# A nanobody on a helix, loop and strand of a glycosyltransferase

The surface this nanobody covers runs from the end of a helix, through a short loop and onto a β-strand. It belongs to a glycosyltransferase family 2 protein from Phocaeicola coprocola, and the sequence may be just one domain. Every structure and binding outcome here is computed, and none is measured.

The target: MKLSIIVPMCNSEKYIRTCLDSLVKQDLCIDDYEIIIINYGSSDNSEEIVKEYMKQYPQILLYSQENGGQSKARNKGISLARGQYVCLVHSPYN

The starting nanobody: QVQLQESGGGLVQAGGSLRLSCAASGSNIRNYYVGWYRQAPGKQREFVAISDGRSADYAGSVKGRFTISRDNAKNTVYLQMNSLEPEDTAVYYCNVRRPGGSYWGQGTQVTVSA

Backbone model:
């Protein structure tokens, strides 16, 4: 596992699809990277959109927790990461 | 580490049935996403079925013919394949997704003859 991409997510239905589209186009084999989505208390369609992507992209992992803030979700994603390198993703619209 | 071993593949005539098994070790599969994917020669690996233990979803091409299930006591995932067609010919891979990992088996060959 070379790369872990951490994506904290809360109420991101307007951008999560665009975000995931860019992340699944990595120039790496699917066994060499992981996309760790930390859903922290979404009440919109964010989680359903991620589950749709999980069908086609088995490198996408979903973990749901209560809303304890973005920093707590980021730290949870880091604790789950198995990659030699870790990349943190911020919403371009948040 | 989760280790997965598929079995139950083989040669079958069109219209026939097969049941694939995926035995997991190193962690239980309870409450995790489990799935089946397949890869035909010269094609990309494609989605077949996924389940979280409460509900399941299927690729349109297999819906109504294939059923994913699991036996938590045996730590095993199944794919029941009915009404098989030549287009179903592929290597079938089991996948388990849990926090901290996505795990694959080595695959089992399914060949459907006309």
């Amino acid at each position: 596992m070379k790369l872990s991409i951490i994506v904290p997510m809360c109420n991101s239905e307007k951008y999560i699809r665009t975000c995931l589209d860019s992340l699944v186009k990595q120039d790496l084999c699917i066994d060499d990277y992981e996309i760790i989505i930390i859903n922290y208390g979404s009440s919109d369609n964010s989680e359903e959109i991620v589950k749709e992507y999980m069908k086609q992209y088995p490198q996408i992992l979903l973990y749901s927790q209560e809303n304890g803030g973005q920093s707590k979700a980021r730290n949870k994603g880091i604790s789950l990461a198995r990659g030699q390198y870790v990349c943190l993703v911020h919403s371009p619209y948040n | 580490q989760v280790q997965l071993q598929e079995s139950g593949g083989g040669l079958v005539q069109a219209g026939g049935s097969l049941r694939l098994s995926c035995a997991a070790s190193g962690s239980n599969i309870r409450n995790y996403y489990v799935g089946w994917y397949r890869q035909a020669p010269g094609k990309q690996r494609e989605f077949v079925a996924i389940s979280d233990g409460r509900s399941a979803d299927y690729a349109g091409s297999v819906k109504g013919r294939f059923t994913i299930s699991r036996d938590n006591a045996k730590n095993t995932v199944y794919l029941q394949m009915n009404s098989l067609e030549p287009e179903d010919t592929a290597v079938y891979y089991c996948n388990v997704r849990r926090p901290g990992g996505s795990y694959w088996g080595q695959g089992t060959q399914v060949t459907v003859s006309a």

Residues are numbered sequentially along each chain, without an antibody numbering scheme. The target's helix presents K51, M54 and K55, its loop Y57 and P58, and its strand I60 through Y63, with L80 and R82 nearby. Each trial makes one or more replacements in the template, the best design so far.

## CDR3 and the edges of the site

What happens to binding when the nanobody carries G101R? This CDR3 glycine only grazes the target's L61 and R82. Binding probably improves. The arginine lies against the target's L80 and R82 and hydrogen-bonds to the L80 backbone, while the binder's G100 gains a backbone bond to the target's L62. The added contact seems to outweigh having two positive charges close together. G101R enters the template.

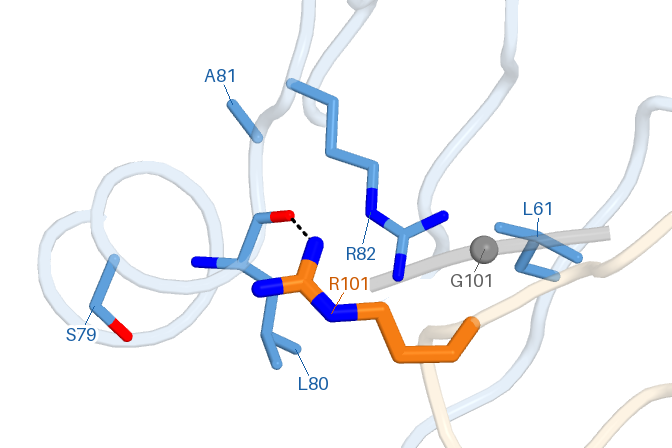
G101R near the target's L61, L80 and R82, with the old side chain gray, the new one orange and target residues blue. Dashes in these pictures mark polar contacts in a single prediction; the description keeps to bonds found in a majority of the models.

Should I expect R97L+S102N to boost binding? In CDR3, R97 hydrogen-bonds to the backbone of the target's M54, Y57 and I60, while S102 touches the target's L61 and bonds to R82 through its own backbone. No, expect a steep decline. The variant finds no reliable placement. Leucine cannot make arginine's side-chain hydrogen bonds, a plausible cause, though this trial alone cannot separate the replacements.

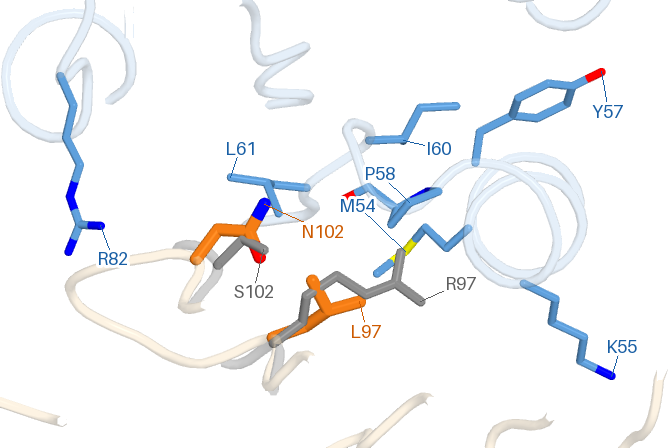
R97L+S102N laid onto the template's pose, near the target's M54, Y57, P58, I60 and L61.

Does the D57T+G100N variant bind less well than the template? D57, in CDR2, forms a salt bridge with the target's K55, and G100 has its backbone bond to the target's L62. Yes, it is predicted to bind far less well, and its position becomes uncertain. Threonine gives up the charge, and asparagine may crowd a turn that needs glycine's flexibility. Either could be responsible.

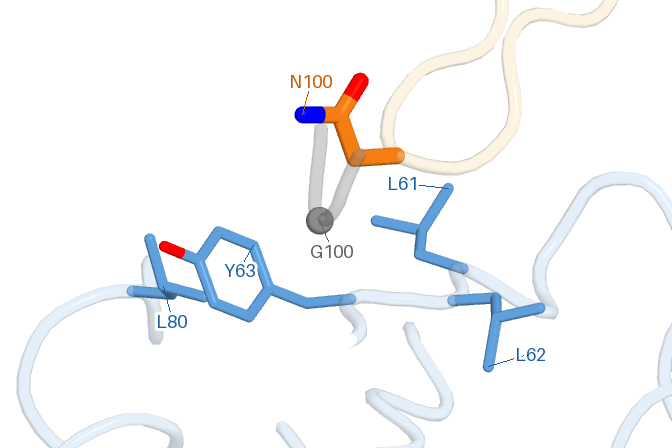
G100N beside the target's L61, L62, Y63 and L80.

Good or bad for binding: A56P+R101S? A56, in CDR2, has no lasting contact with the target, whereas R101 leans on the target's L80 and R82. Neither, by the prediction. The proline stays clear, and the serine only brushes R82. The binder's P99 gains contact with the target's L61 and L62, which may offset that loss and the lost salt bridge from the binder's R45 to the target's D31. The template stays.

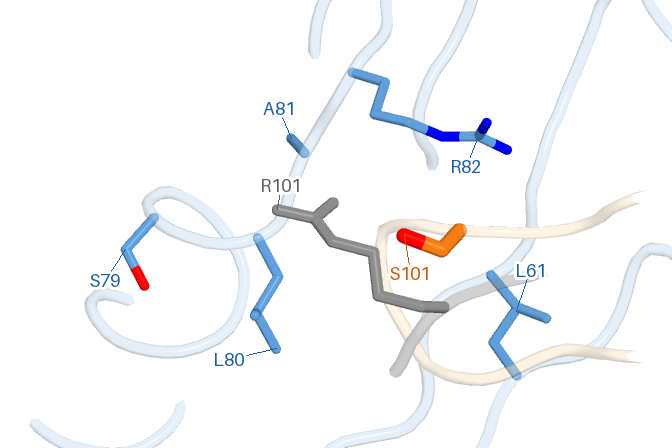
R101S near the target's L61, L80 and R82.

Would S102N alone, replacing the serine beside the target's L61 and R82, change binding? No, the modelled binding is essentially the same. Asparagine keeps both contacts and adds a hydrogen bond to the target's P58 backbone, but the binder's R97 loses its bond to the target's Y57, perhaps an even trade. S102N is not kept, and its neutrality points to R97L as the trouble in the earlier pair.

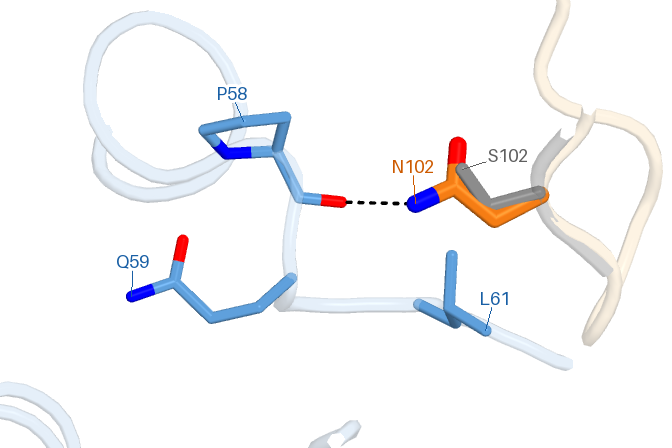
S102N with the target's P58, Q59 and L61.

How does R101S alone rate for affinity: positive, negative or null? It removes the arginine resting on the target's L80 and R82. Negative, most likely. Serine hardly reaches R82 and loses L80, with nothing gained elsewhere. In this pose, a long side chain appears useful for bridging the gap, and R101 stays.

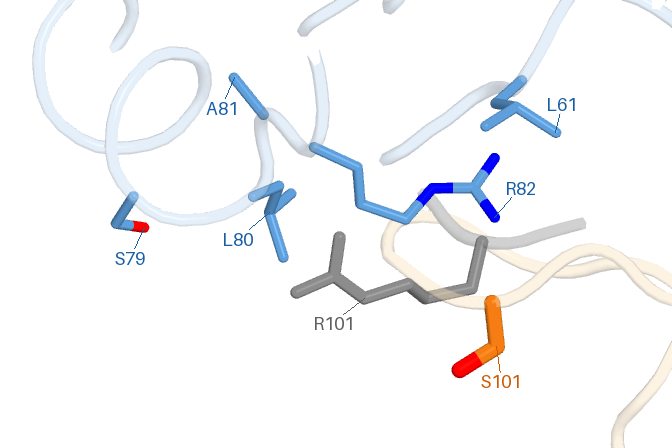
R101S beside the target's L80, A81 and R82.

## CDR2, CDR3 and the helix

What happens to binding with A56P alone, at a position that has no steady hold on the target? It probably stays level. Proline makes no lasting contact either, and the template is unchanged. The contacts leave it unclear why R101S fares better with this proline than without it.

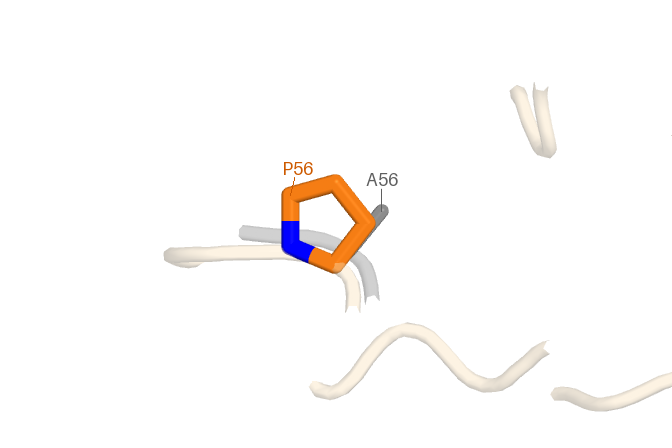
A56P, with no target residue close enough to be drawn.

Should I expect a boost from D57E+R97Y? The binder's D57 pairs with the target's K55, and R97 bonds to the backbone around the target's loop. No, expect a large decline, with no dependable binding arrangement. Glutamate keeps the negative charge, while tyrosine cannot reproduce arginine's fan of hydrogen-bond donors. I suspect R97Y more, though neither replacement is tested alone.

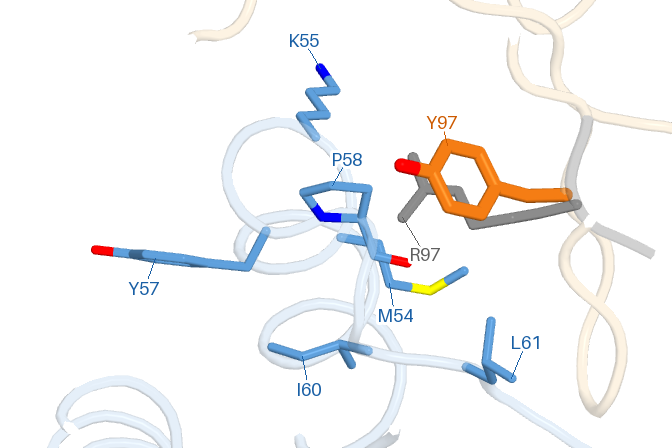
R97Y laid onto the template's pose, among the target's M54, Y57, P58, I60 and L61.

Does I50Q, replacing a CDR2 isoleucine that rests against the target's K55, make the nanobody bind less well? Yes, less well, according to the prediction. Glutamine still touches K55, but the binder's Y33 loses contact with the target's M54. A polar amide may be a poorer neighbor for the greasy stem of the lysine. I50 stays.

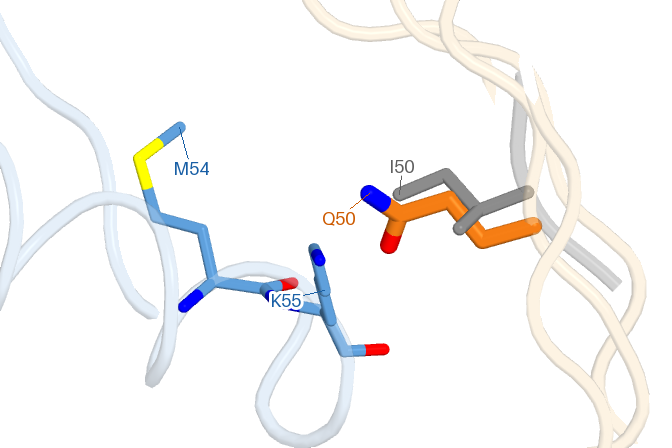
I50Q next to the target's M54 and K55.

Good or bad for binding: N31D+D57W+R101G+S102N? The binder's N31, in CDR1, has no steady contact. Its D57 pairs with the target's K55, R101 lies on L80 and R82, and S102 meets L61 and R82. Good, the prediction says, and all four enter the template.

The nanobody shifts its pose. W57 lies across the target's K51 and K55 and hydrogen-bonds to the K51 backbone. N102 bonds to the target's P58 backbone, the restored G101 skims the target's M1, and the binder's D31 remains out of contact. Elsewhere, the binder's Y33 gains a backbone bond to the target's L62, while R45 loses its salt bridge. A broad ring covering the lysine stems is an appealing explanation, but no single replacement can take the credit.

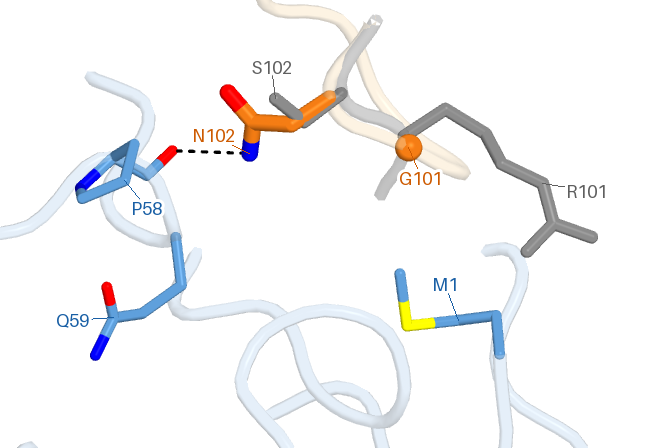
R101G+S102N near the target's M1, P58 and Q59, with the old binder laid onto the new pose.

## Along the strand

Would A56P+R98K change binding? A56 still stands clear of the target, and R98, in CDR3, only grazes the target's E34 and L61. Yes, the variant is predicted to bind more strongly, and both replacements are carried forward. The contacts do not explain why: proline stays clear, lysine grazes the same residues, and W57 loses its hydrogen bond to the target's K51. A56P was neutral on an earlier template, but that does not establish R98K as the cause here.

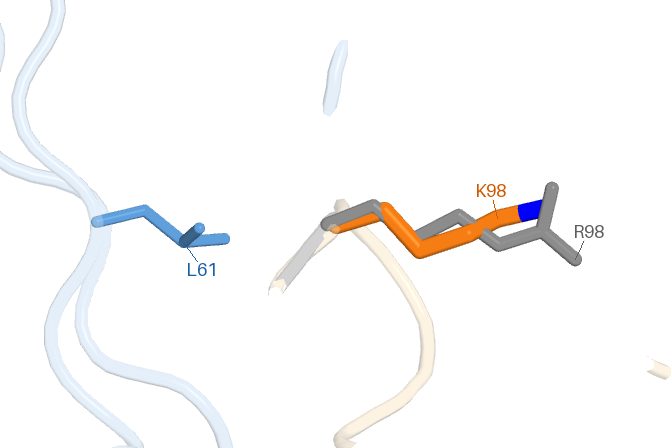
R98K near the target's L61.

Is G100H positive, negative or null for affinity? This glycine's backbone now hydrogen-bonds to the target's E34. Strongly negative, most likely, as the nanobody no longer settles into a clear pose. The turn may lack room for a side chain, or need a backbone shape that favors glycine. Both ideas also fit the earlier variant containing G100N. G100 stays.

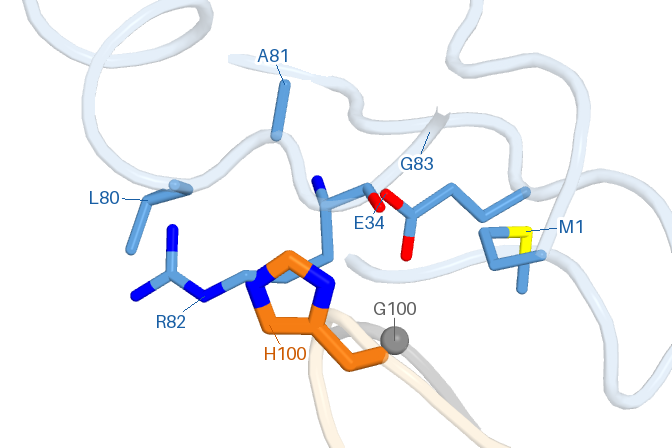
G100H laid onto the template's pose, near the target's M1, E34, L80 and R82.

What happens to binding with I50V+P99V? I50 now just brushes the target's M54, while P99, in CDR3, nestles against the target's L61, Y63 and L80. Binding probably deteriorates sharply. The pose shifts, with V50 touching the target's K55 and V99 meeting L62, Y63 and L80. The binder's R45 regains its salt bridge, but W57 loses the target's K51 and M54, and Y33 loses its bond to L62. Proline's rigidity may help hold the template's pose, although I50V could share the blame. Neither is kept.

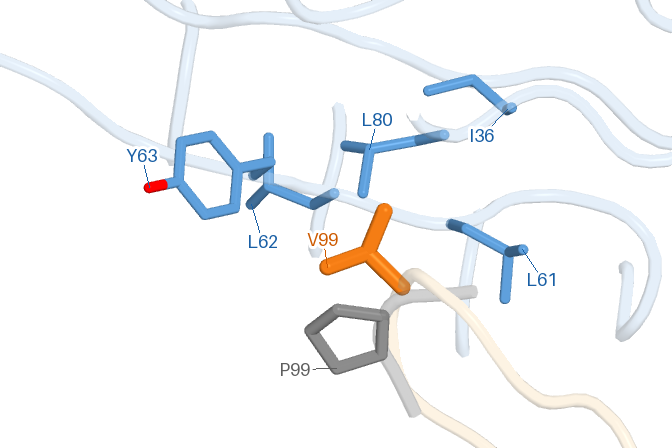
P99V among the target's L61, L62, Y63 and L80, with the old binder laid onto the new pose.

## Where the helix meets the loop

Should I expect Y58D+R97H+P99A+G101S to boost binding? The binder's Y58, in CDR2, lightly touches the target's K55, and G101 skims M1. R97 bonds to the target's backbone at M54, P58 and I60, and P99 sits against L61, Y63 and L80. No, expect a severe decline, without a trustworthy pose. Histidine lacks arginine's reach and alanine lacks proline's ring, but the damage cannot be assigned among the four.

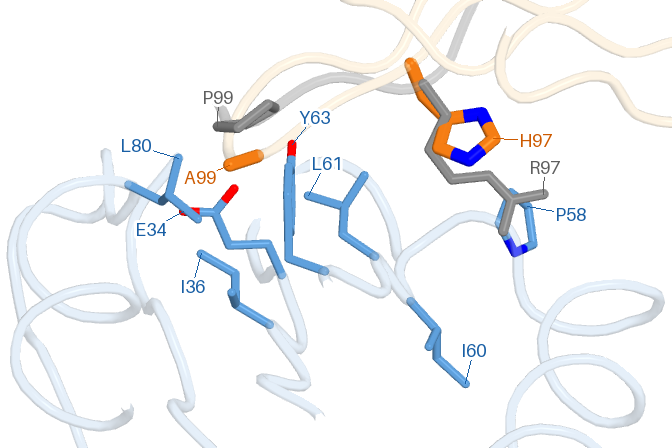
R97H+P99A laid onto the template's pose, near the target's P58, I60, L61, Y63 and L80.

Does the W57Y variant bind less well than the template, whose tryptophan covers the target's K51, M54 and K55? Yes, weaker binding is predicted. Tyrosine keeps both lysines but loses M54. Its smaller ring apparently spans less of the helix, so W57 stays.

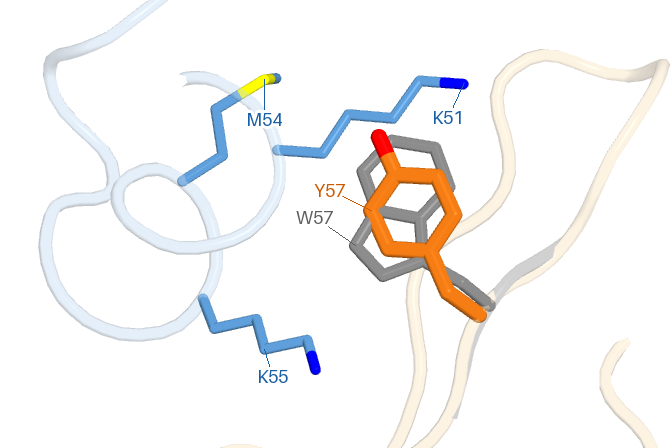
W57Y against the target's K51, M54 and K55.

Good or bad for binding: R97F? The arginine rests on the target's P58 and L61 while bonding to the backbone of M54, P58 and I60. Very bad, by the prediction, and no convincing pose remains. Phenylalanine offers bulk but no side-chain hydrogen bonds. This lone replacement supports the inference that the site needs arginine's reach and donors together, consistent with the leucine, tyrosine and histidine variants. R97 stays.

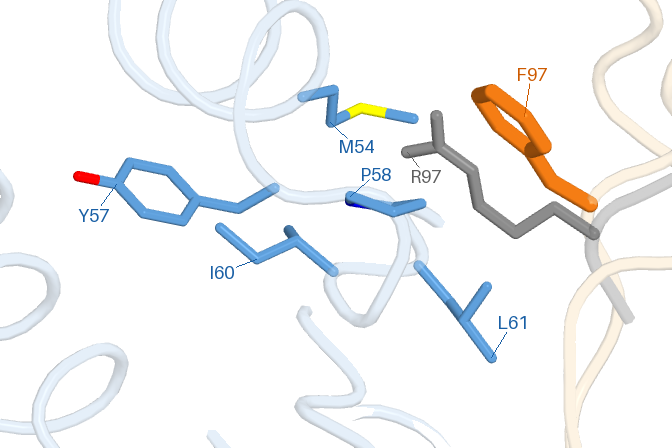
R97F laid onto the template's pose, among the target's M54, Y57, P58, I60 and L61.

## What this surface wants

The best design carries N31D+A56P+D57W+R98K+S102N, with position 101 back to glycine. It is predicted to bind far better than the starting nanobody, with moderate confidence in the modelled interface.

Its sequence: QVQLQESGGGLVQAGGSLRLSCAASGSNIRDYYVGWYRQAPGKQREFVAISDGRSPWYAGSVKGRFTISRDNAKNTVYLQMNSLEPEDTAVYYCNVRKPGGNYWGQGTQVTVSA

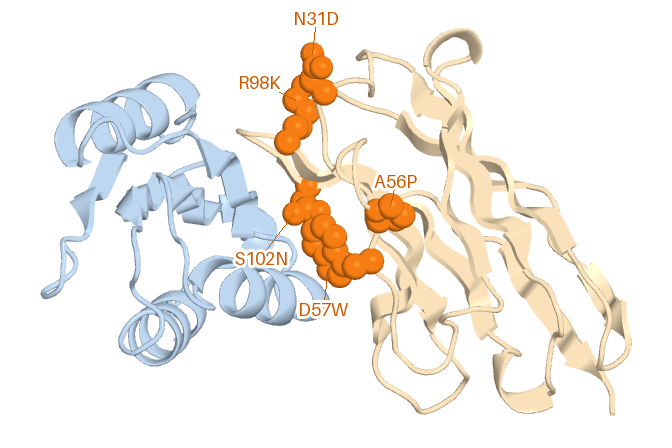
The whole final complex, with the target pale blue, the binder pale orange and side chains that differ from the start as orange spheres.

The predictions favor arginine at binder position 97, donating hydrogen bonds to the target's backbone around the loop, and glycine at 100, close to the target's E34. Every variant that replaces either loses a reliable pose. At 57 they favor tryptophan over tyrosine, spread across the target's K51, M54 and K55, and a salt bridge there appears dispensable.

Proline at 99, against the target's L61, Y63 and L80, looks worth keeping, though it is only replaced in combinations. The binder's Y33 meets M54 and L62, its framework residues Y37 and F47 hold K55, and N102 and W104 cover P58. Most of these supporting positions are untested, and the value of a long side chain at 101 seems to depend on the pose.

The predictions argue against glutamine at 50, a smaller ring at 57, a side chain at 100 and, above all, trading the arginine at 97 for a hydrophobic or aromatic residue.